The target is an invasion associated locus B family protein from Rhodospirillales.

Target sequence: MSRPSVALLSLMLCVATGATAAQQPAPNRTMASYDDWIVRCEMGRDGAKDTKVCESVQAVAGPDGRIIAQAVIGRPAGAASDKILVELPAGVWLPDGLSIRVGDKPVVSLTFRRCLQSCYADADFSKQSLDALATATQPISLGFSDGPDKAVTLPLSAKGLRNAYAASAAKQGG

Starting minibinder sequence: MVEEVVEKVEEKIRKMMALYDESDWEELKLPYKRDADEEELDEIKDRLYDFFEENYGDIDVDIELEQEDDIIHITVRRRR

Computed backbone of the complex, before any changes:
């Protein structure tokens, strides 16, 4: 993988790198479209045990139509609750964090945790958050800063979110 | 005409491929709500093969389309 895996997907292992003639098949990786959301699944390993990890993902376009960010919803291995993770390009202004907004109202506040080639912010993702996004009648956006006084918003879609969330939860863990 | 289906499915594939740079995926599933007859399905399939050859020439794929009710079920499987 030339792009870093998001931290929410700690079970998304690049385990398919065996190069010997007697190697096992690469892990199954699948993606399925649910309107504006994608459910992706991968076989992972938890100790000596194979497990299926699934997540709901939306690629987020910038003003020129290029994909510059992604939003990921899933449950990390061993976690008690769902998480949302957002990956943004390096260079964002970290102290203000990241919010998901319905109209002008922030409904999920995310904290940046680390930056490598990209910066990653996360938060718990509750059923209340799912319902607020899935039933929104105003535009949904990602809000962050590109400098101390330079607010930025990117559009986010809830079209297909509930179906993707349900599908990823049902497929997880086998 | 199939132009709308092709354009929207291609856009979804670009988003999927952007999520994994040279991804090691084996299967993409892209349902599209539209009635299509056999000739339209064949045309969509041919257009999607051209799209992969033009944009992702290093990836060998098998593309299957199946109409079920008012949904075209598109499955792209990676060979290897």
């Amino acid at each position: 993988m030339s792009r870093p895996s998001v931290a929410l997907l700690s079970l998304m292992l690049c385990v398919a790198t065996g190069a010997t003639a007697a190697q096992q098949p690469a892990p199954n990786r699948t993606m399925a479209s649910y309107d504006d959301w994608i459910v992706r699944c991968e076989m992972g390993r938890d100790g000596a045990k194979d497990t299926k990890v699934c997540e709901s993902v939306q690629a987020v376009a910038g003003p020129d139509g290029r994909i510059i960010a992604q939003a990921v919803i899933g449950r990390p291995a061993g976690a008690a609750s769902d998480k949302i993770l957002v990956e943004l390009p390096a260079g964002v202004w970290l102290p203000d964090g990241l919010s998901i907004r319905v109209g002008d109202k922030p409904v999920v506040s995310l904290t940046f945790r680390r930056c490598l080639q990209s910066c990653y912010a996360d938060a718990d993702f509750s059923k209340q958050s799912l319902d607020a996004l899935a039933t929104a009648t105003q535009p949904i956006s990602l809000g962050f800063s590109d400098g101390p006084d330079k607010a930025v918003t990117l559009p986010l879609s809830a079209k297909g979110l509930r179906n993707a969330y349900a599908a990823s939860a049902a497929k997880q863990g086998g | 005409m199939v132009e709308e289906v092709v354009e929207k499915v291609e856009e979804k594939i670009r988003k999927m491929m952007a999520l994994y740079d040279e991804s090691d995926w084996e299967e993409l599933k892209l349902p599209y709500k539209r009635d299509a007859d056999e000739e339209e399905l064949d045309e969509i399939k041919d257009r999607l093969y051209d799209f992969f050859e033009e944009n992702y020439g290093d990836i060998d794929v098998d593309i299957e389309l199946e109409q079920e009710d008012d949904i075209i079920h598109i499955t792209v499987r990676r060979r290897r």

All structures and binding effects described here come from computation, not experiment.

## Round 1: D24→E/E26→R

Both edits fall in the binder loop between helix 1 and strand 1. D24 grazes target R29, while E26 rests against target N28 and forms a backbone hydrogen bond with R29. Versus the parent sequence, the variant is predicted to be a much weaker binder, and it is discarded.

E24 and R26 make essentially the same contacts as before, so these do not explain the loss. One possibility is that a new positive charge is unfavorable so near target R29.

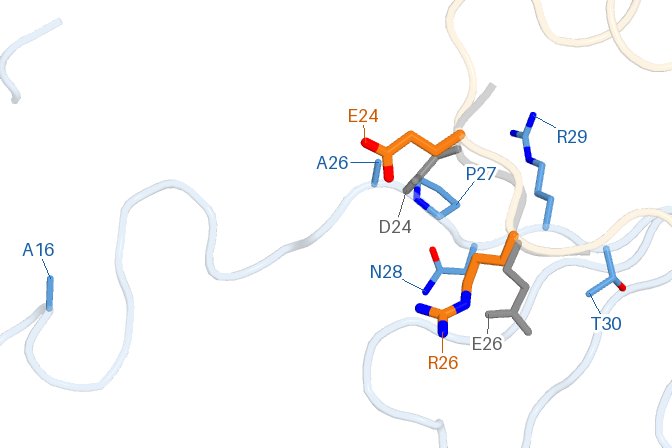
Binder edits D24→E/E26→R, with old side chains in gray, new ones in orange and target residues, including P27, N28, R29 and T30, in blue. Dashes in these pictures mark polar contacts in a single prediction; the discussion ignores those that don't recur across predictions.

## Round 2: D21→K/E27→F

Binder loop residue D21 has only marginal contact with target R3. E27, in strand 1, pairs its backbone with target R29 and M31 and lies against T30. With D21→K/E27→F in place, predicted binding is far weaker than for the parent sequence, and neither edit is kept.

The variant cannot be placed reliably on the target, so its contacts are unknown. Removing two acids and adding a lysine may suit this arginine-bearing site poorly.

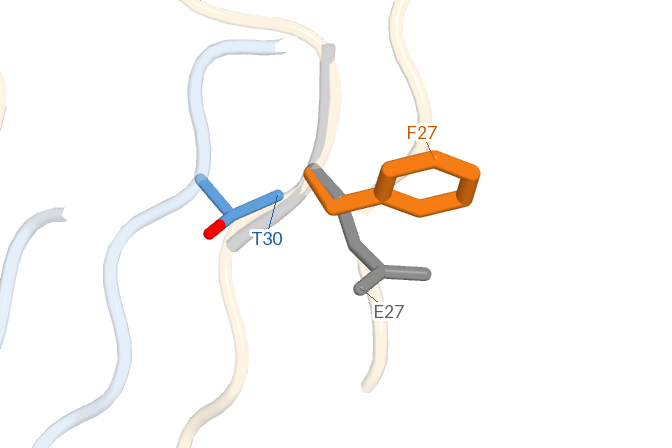
Binder edit E27→F beside target T30, with the variant superimposed on the parent pose.

## Round 3: Y20→A/R77→Y

Y20, in binder helix 1, contacts target M31 and R40 and hydrogen-bonds to the latter. R77, in binder strand 3, has no persistent target contact. The edits are expected to leave the binder better able to bind the target, and the variant becomes the parent sequence.

A20 still touches target M31 but gives up R40, and Y77 makes no lasting contact. In this model, binder D24 forms a salt bridge with target R29, and binder L19 makes a backbone hydrogen bond to target R40. A smaller residue at position 20 may let the helix end and loop settle against the target, although the two edits are not tested separately.

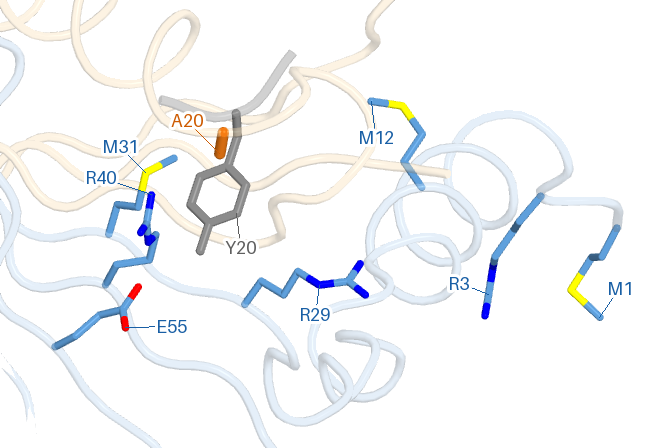
Binder edit Y20→A, with target residues including R29, M31, R40 and E55.

## Round 4: D24→Y/Y77→Q

Binder D24 lies against target R29, engaging it through the salt bridge and a backbone hydrogen bond, whereas binder Y77 has no stable partner. Relative to the parent sequence, the variant is computed to be much the weaker binder and is rejected.

No dependable binding mode emerges. Tyrosine cannot form the salt bridge, and its ring may be difficult to accommodate beside target R29, but this round alone cannot exclude an effect of Q77.

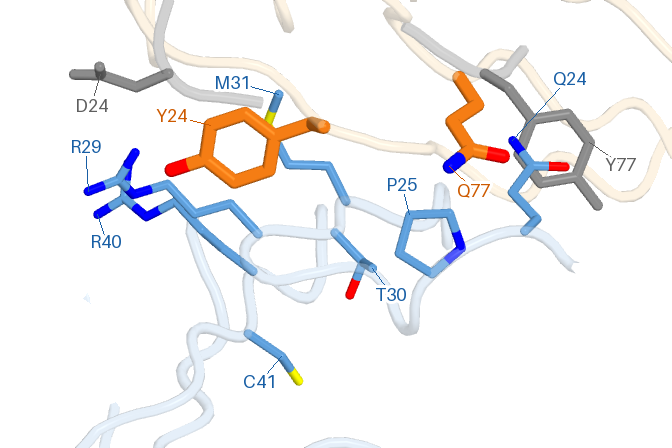
Binder edits D24→Y/Y77→Q overlaid on the parent pose, with target residues including R29, T30, M31 and R40.

## Round 5: M16→R/E26→R

M16 extends from binder helix 1 onto target M31, A32, S33 and I38. Binder E26 touches target P27 and N28 and pairs with the R29 backbone. With both arginines in place, modelled binding is far weaker than for the parent sequence, which is retained.

The position of the variant on the target is unresolved. R16 would put a charge on a largely nonpolar patch, and R26 repeats the charge reversal of round 1. Either could be responsible.

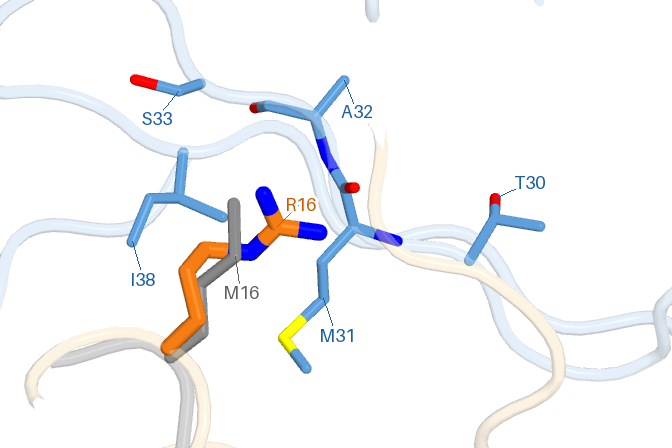
Binder edit M16→R superimposed on the parent pose, near target M31, A32, S33 and I38.

## Round 6: D24→S/K29→L

Binder D24 is the salt-bridge partner of target R29. Binder K29, in strand 1, pairs its backbone with target M31 and S33 and leans on A32. The variant is predicted to be about as able to bind as the parent sequence, and it is not adopted.

S24 keeps the backbone hydrogen bond to target R29 without the salt bridge, and L29 reproduces the lysine's contacts. The salt bridge thus appears dispensable, unless leucine compensates for it. Strand pairing uses main-chain atoms, which may explain why leucine is accepted.

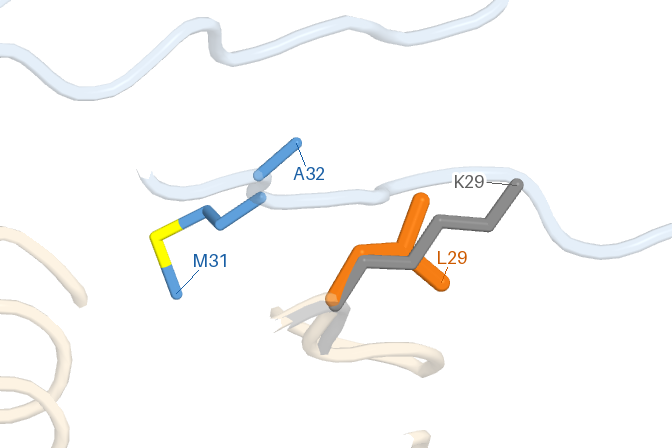
Binder edit K29→L next to target M31 and A32.

## Round 7: K12→E/Y77→Q

K12, in binder helix 1, hydrogen-bonds to target S33 and the backbone of D35, while binder Y77 has no regular contact. Versus the parent sequence, the variant is predicted to be an equally good binder, and the parent stands.

E12 bonds to target S33 but not D35, and Q77 gains no consistent partner. Position 12 seems to accept either charge in a side chain that can reach S33. The tolerance of Q77 here also points to D24→Y as the likelier problem in round 4.

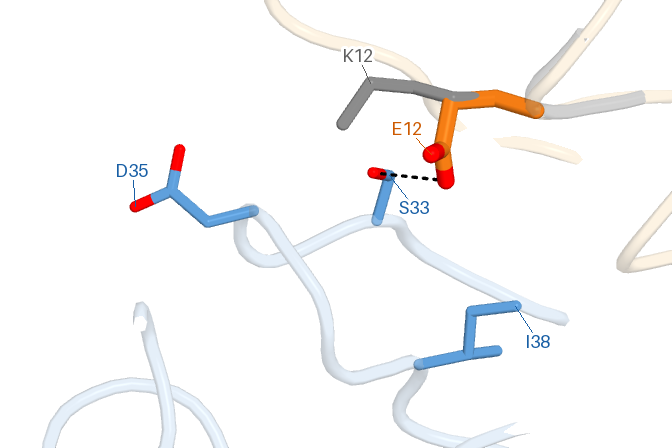
Binder edit K12→E with target S33, D35 and I38.

## Round 8: D24→E/L28→A

Binder D24 engages target R29, and L28, in binder strand 1, sits against target M31. With D24→E/L28→A in place, computed binding is about the same as for the parent sequence, and the edits are not carried forward.

E24 and A28 only skim their respective partners. Binder M16 loses contact with target A32, S33 and I38, while binder E26 gains a hydrogen bond to the target N28 backbone, which may offset the losses. Since E24 is tolerated here, E26→R is the more plausible cause of the decline in round 1, although the parent differs.

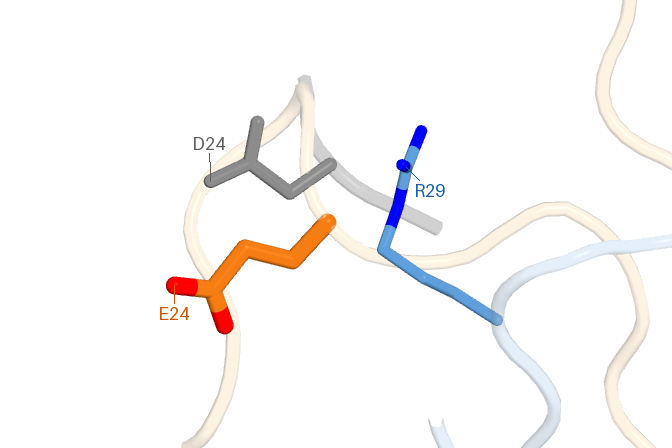
Binder edit D24→E beside target R29.

## Round 9: M17→R/Y77→R

Neither M17, in binder helix 1, nor binder Y77 contacts the target consistently. The edits are expected to leave the binder far less able to bind, and both are dropped.

The arginines make no lasting contacts either, yet the binder shifts. Binder K12 loses its hydrogen bond to target S33, binder E26 its backbone pairing with target R29, and binder E27 its contact with target T30. M17 may help support the binder's own fold, or the added positive charge may be unfavorable. Restoring R77 could also undo part of the gain from round 3.

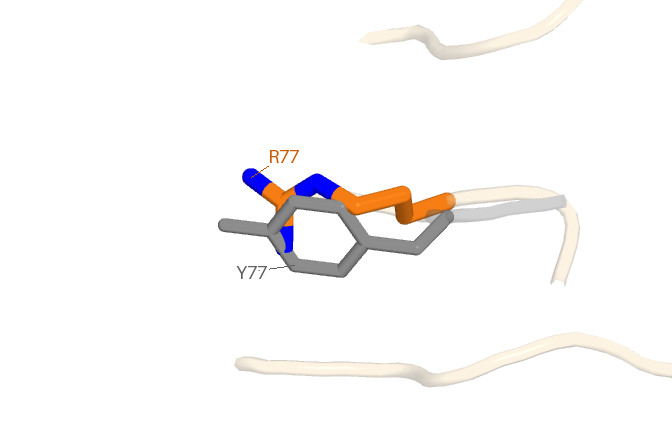
Binder edit Y77→R, with the parent overlaid on the variant's pose and no target residue near enough to be drawn.

## Round 10: M16→K/L19→W

Binder M16 covers target M31, A32, S33 and I38. One helical turn away, L19 contacts target V57, A59 and Q70 and makes a backbone hydrogen bond to R40. Against the parent sequence, the variant is modelled as a much weaker binder and is set aside.

No reliable complex is obtained. Lysine would bring charge into the nonpolar part of the interface, and tryptophan may be too large for the space that leucine fills. Their contributions cannot be separated.

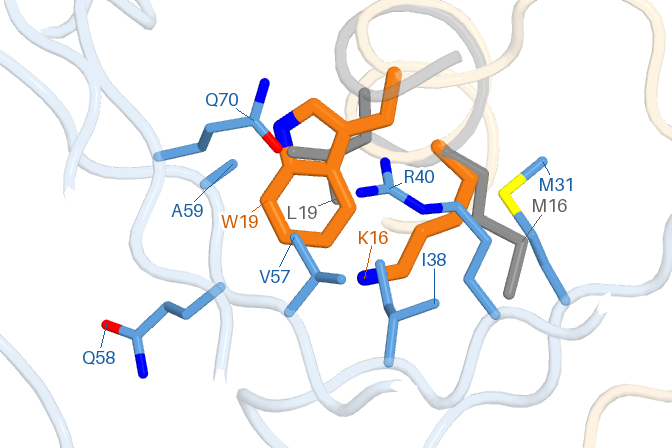
Binder edits M16→K/L19→W laid over the parent pose, with target residues including M31, I38, V57, A59 and Q70.

## Round 11: E26→D/P31→V

Binder E26 lies along target P27 and N28 and pairs with R29, while P31, in binder strand 1, just reaches target S33. With these edits in place, predicted binding is comparable to that of the parent sequence, which remains unchanged.

D26 keeps the P27 contact and the backbone pairing, and adds hydrogen bonds to the target main chain at N28 and R29. V31 has no sustained contact, but binder L30 now meets target S33. The shorter acid seems well placed to bond to the target backbone, though the pair brings no net benefit.

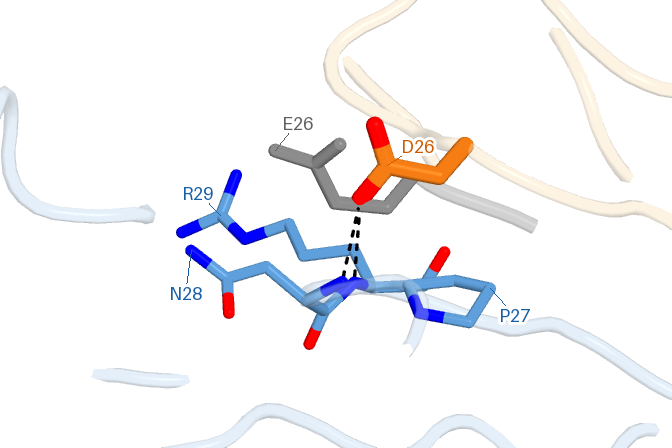
Binder edit E26→D with target P27, N28 and R29.

## Round 12: M16→Y/E26→M

Binder M16 occupies the patch around target M31 and I38, and binder E26 runs beside target P27, N28 and R29. The variant is predicted to be far less able to bind than the parent sequence and is discarded.

Its placement is too uncertain to assign contacts. A rigid ring may not fit where flexible methionine does, and M26 removes an acid near target R29. Every replacement of M16 accompanies a large predicted loss, though always alongside a second edit.

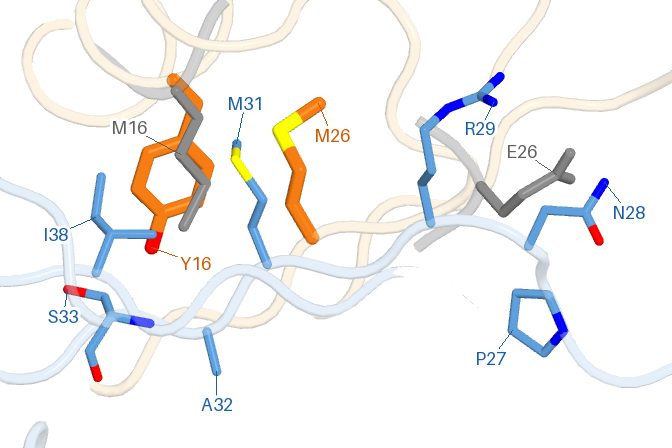
Binder edits M16→Y/E26→M, with target residues including P27, N28, R29, M31 and I38.

## Round 13: L28→N/K29→W

In binder strand 1, L28 contacts target M31, and K29 pairs with target M31 and S33 while touching A32. Versus the parent sequence, the variant is computed to be a far weaker binder, and it is not kept.

W29 preserves the lysine's contacts, but N28 hardly reaches target M31. The binder moves, parting its E26 from the target R29 backbone and its E27 from target T30. Because alanine is tolerated at position 28 in round 8, loss of leucine alone is an unlikely explanation. A polar amide beside target M31, or the bulk of W29, may displace the strand.

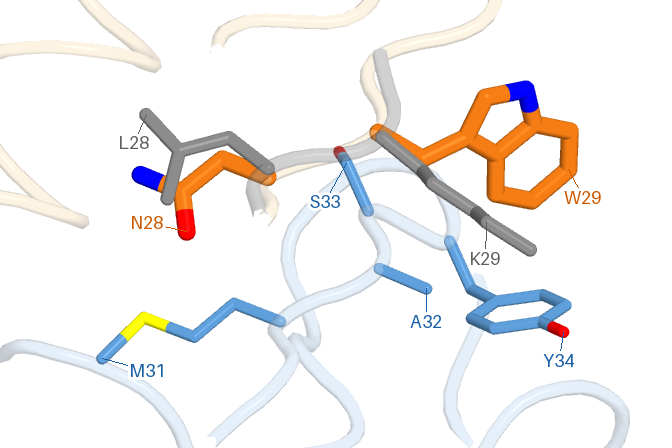
Binder edits L28→N/K29→W with target M31, A32, S33 and Y34.

## Round 14: E26→Q/E27→W

Binder E26 contacts target P27 and N28, and binder E27 contacts target P27 and T30. Both pair with the target R29 backbone, and E27 also pairs with M31. With E26→Q/E27→W in place, modelled binding is weaker than for the parent sequence, which is retained.

Q26 stays paired with target R29 and now touches T30. W27 lies on target T30 and M31, keeping its backbone bond to M31 but not to R29, and binder W25 gains contact with target R29. The added packing apparently fails to make up for reduced strand pairing and the removal of two acids.

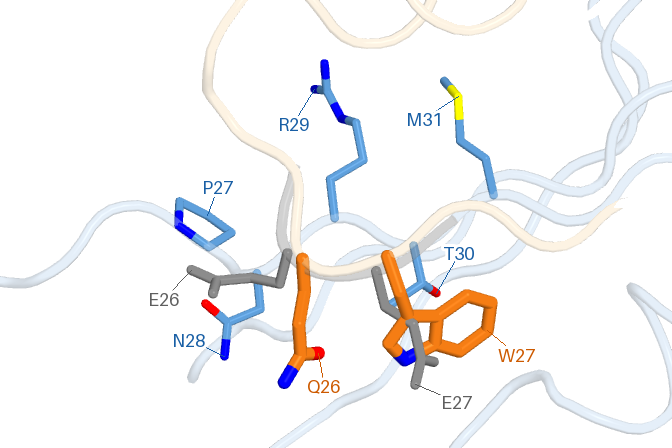
Binder edits E26→Q/E27→W along target residues P27 to M31.

## Round 15: E26→D/K29→N

Binder E26 pairs with target R29 and touches P27 and N28. At the other end of the paired segment, binder K29 bonds to target M31 and S33 and rests on A32. The edits are expected to leave the binder better able to bind, and the variant becomes the parent sequence.

D26 keeps the pairing and adds a hydrogen bond to the target R29 backbone, while N29 makes the same contacts as lysine. The added bond and the lower positive charge may both help. E26→D gives no gain alongside P31→V in round 11, so it cannot be credited alone.

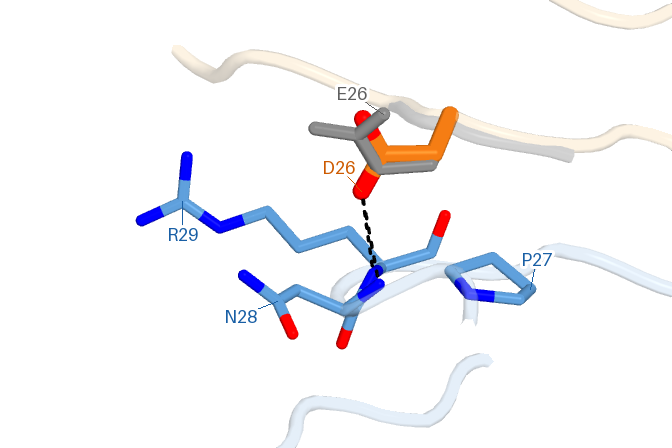
Binder edit E26→D beside target P27, N28 and R29.

## Round 16: K12→Q/N29→K

Binder K12 hydrogen-bonds to target S33, and binder N29 pairs with target M31 and S33 and contacts A32. Versus the parent sequence, the variant is predicted to be an equally good binder, and it is not adopted.

Q12 keeps the bond to target S33 and adds another to the D35 backbone, and K29 matches the contacts of asparagine. N29 therefore seems inessential, although a benefit from Q12 could mask a cost of restoring lysine.

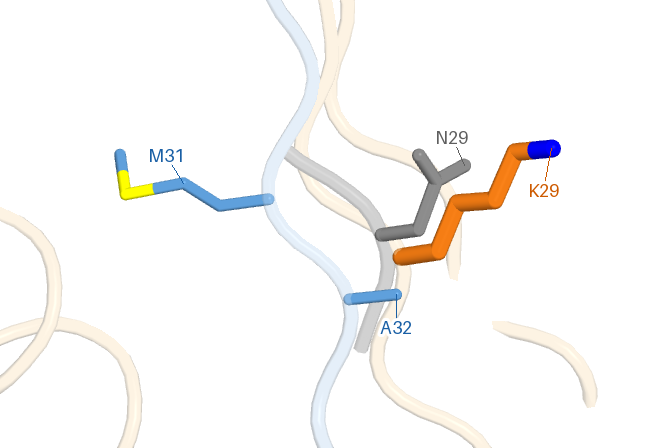
Binder edit N29→K next to target M31 and A32.

## Final design and target preferences

The best design is the round 15 variant, which carries Y20→A/E26→D/K29→N/R77→Y. Its interface is modelled with confidence, and it is predicted to bind far better than the starting design.

Final sequence: MVEEVVEKVEEKIRKMMALADESDWDELNLPYKRDADEEELDEIKDRLYDFFEENYGDIDVDIELEQEDDIIHITVYRRR

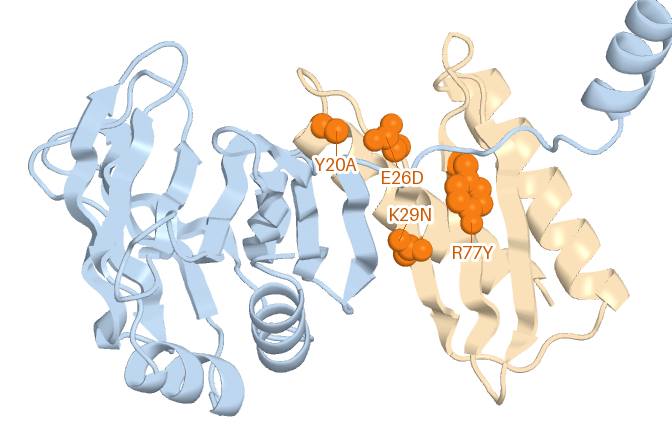
The final complex, with the target in pale blue, the binder in pale orange and side chains that differ from the start as orange spheres.

The predictions favor a binder that pairs the backbone of positions 26, 27 and 29 with target R29, M31 and S33. An acid is preferred at 26, where aspartate also bonds to the target main chain, and glutamate is retained at 27. Position 29 accepts lysine, leucine or asparagine.

Beside this strand, the favored designs keep nonpolar side chains: binder M16 over target M31 and I38, binder L19 against target V57, A59 and Q70, and binder W25 and L28 around target M31, although alanine is tolerated at 28. Position 12 suits a polar side chain that reaches target S33, and position 24 accepts aspartate, glutamate or serine. A20 and Y77 are favored as a pair.

The changes to avoid are inferred from paired edits. The predictions disfavor charged or aromatic replacements for binder M16, arginine at 17 or 26, asparagine at 28, and large aromatic residues at 19, 24, 27 or 29.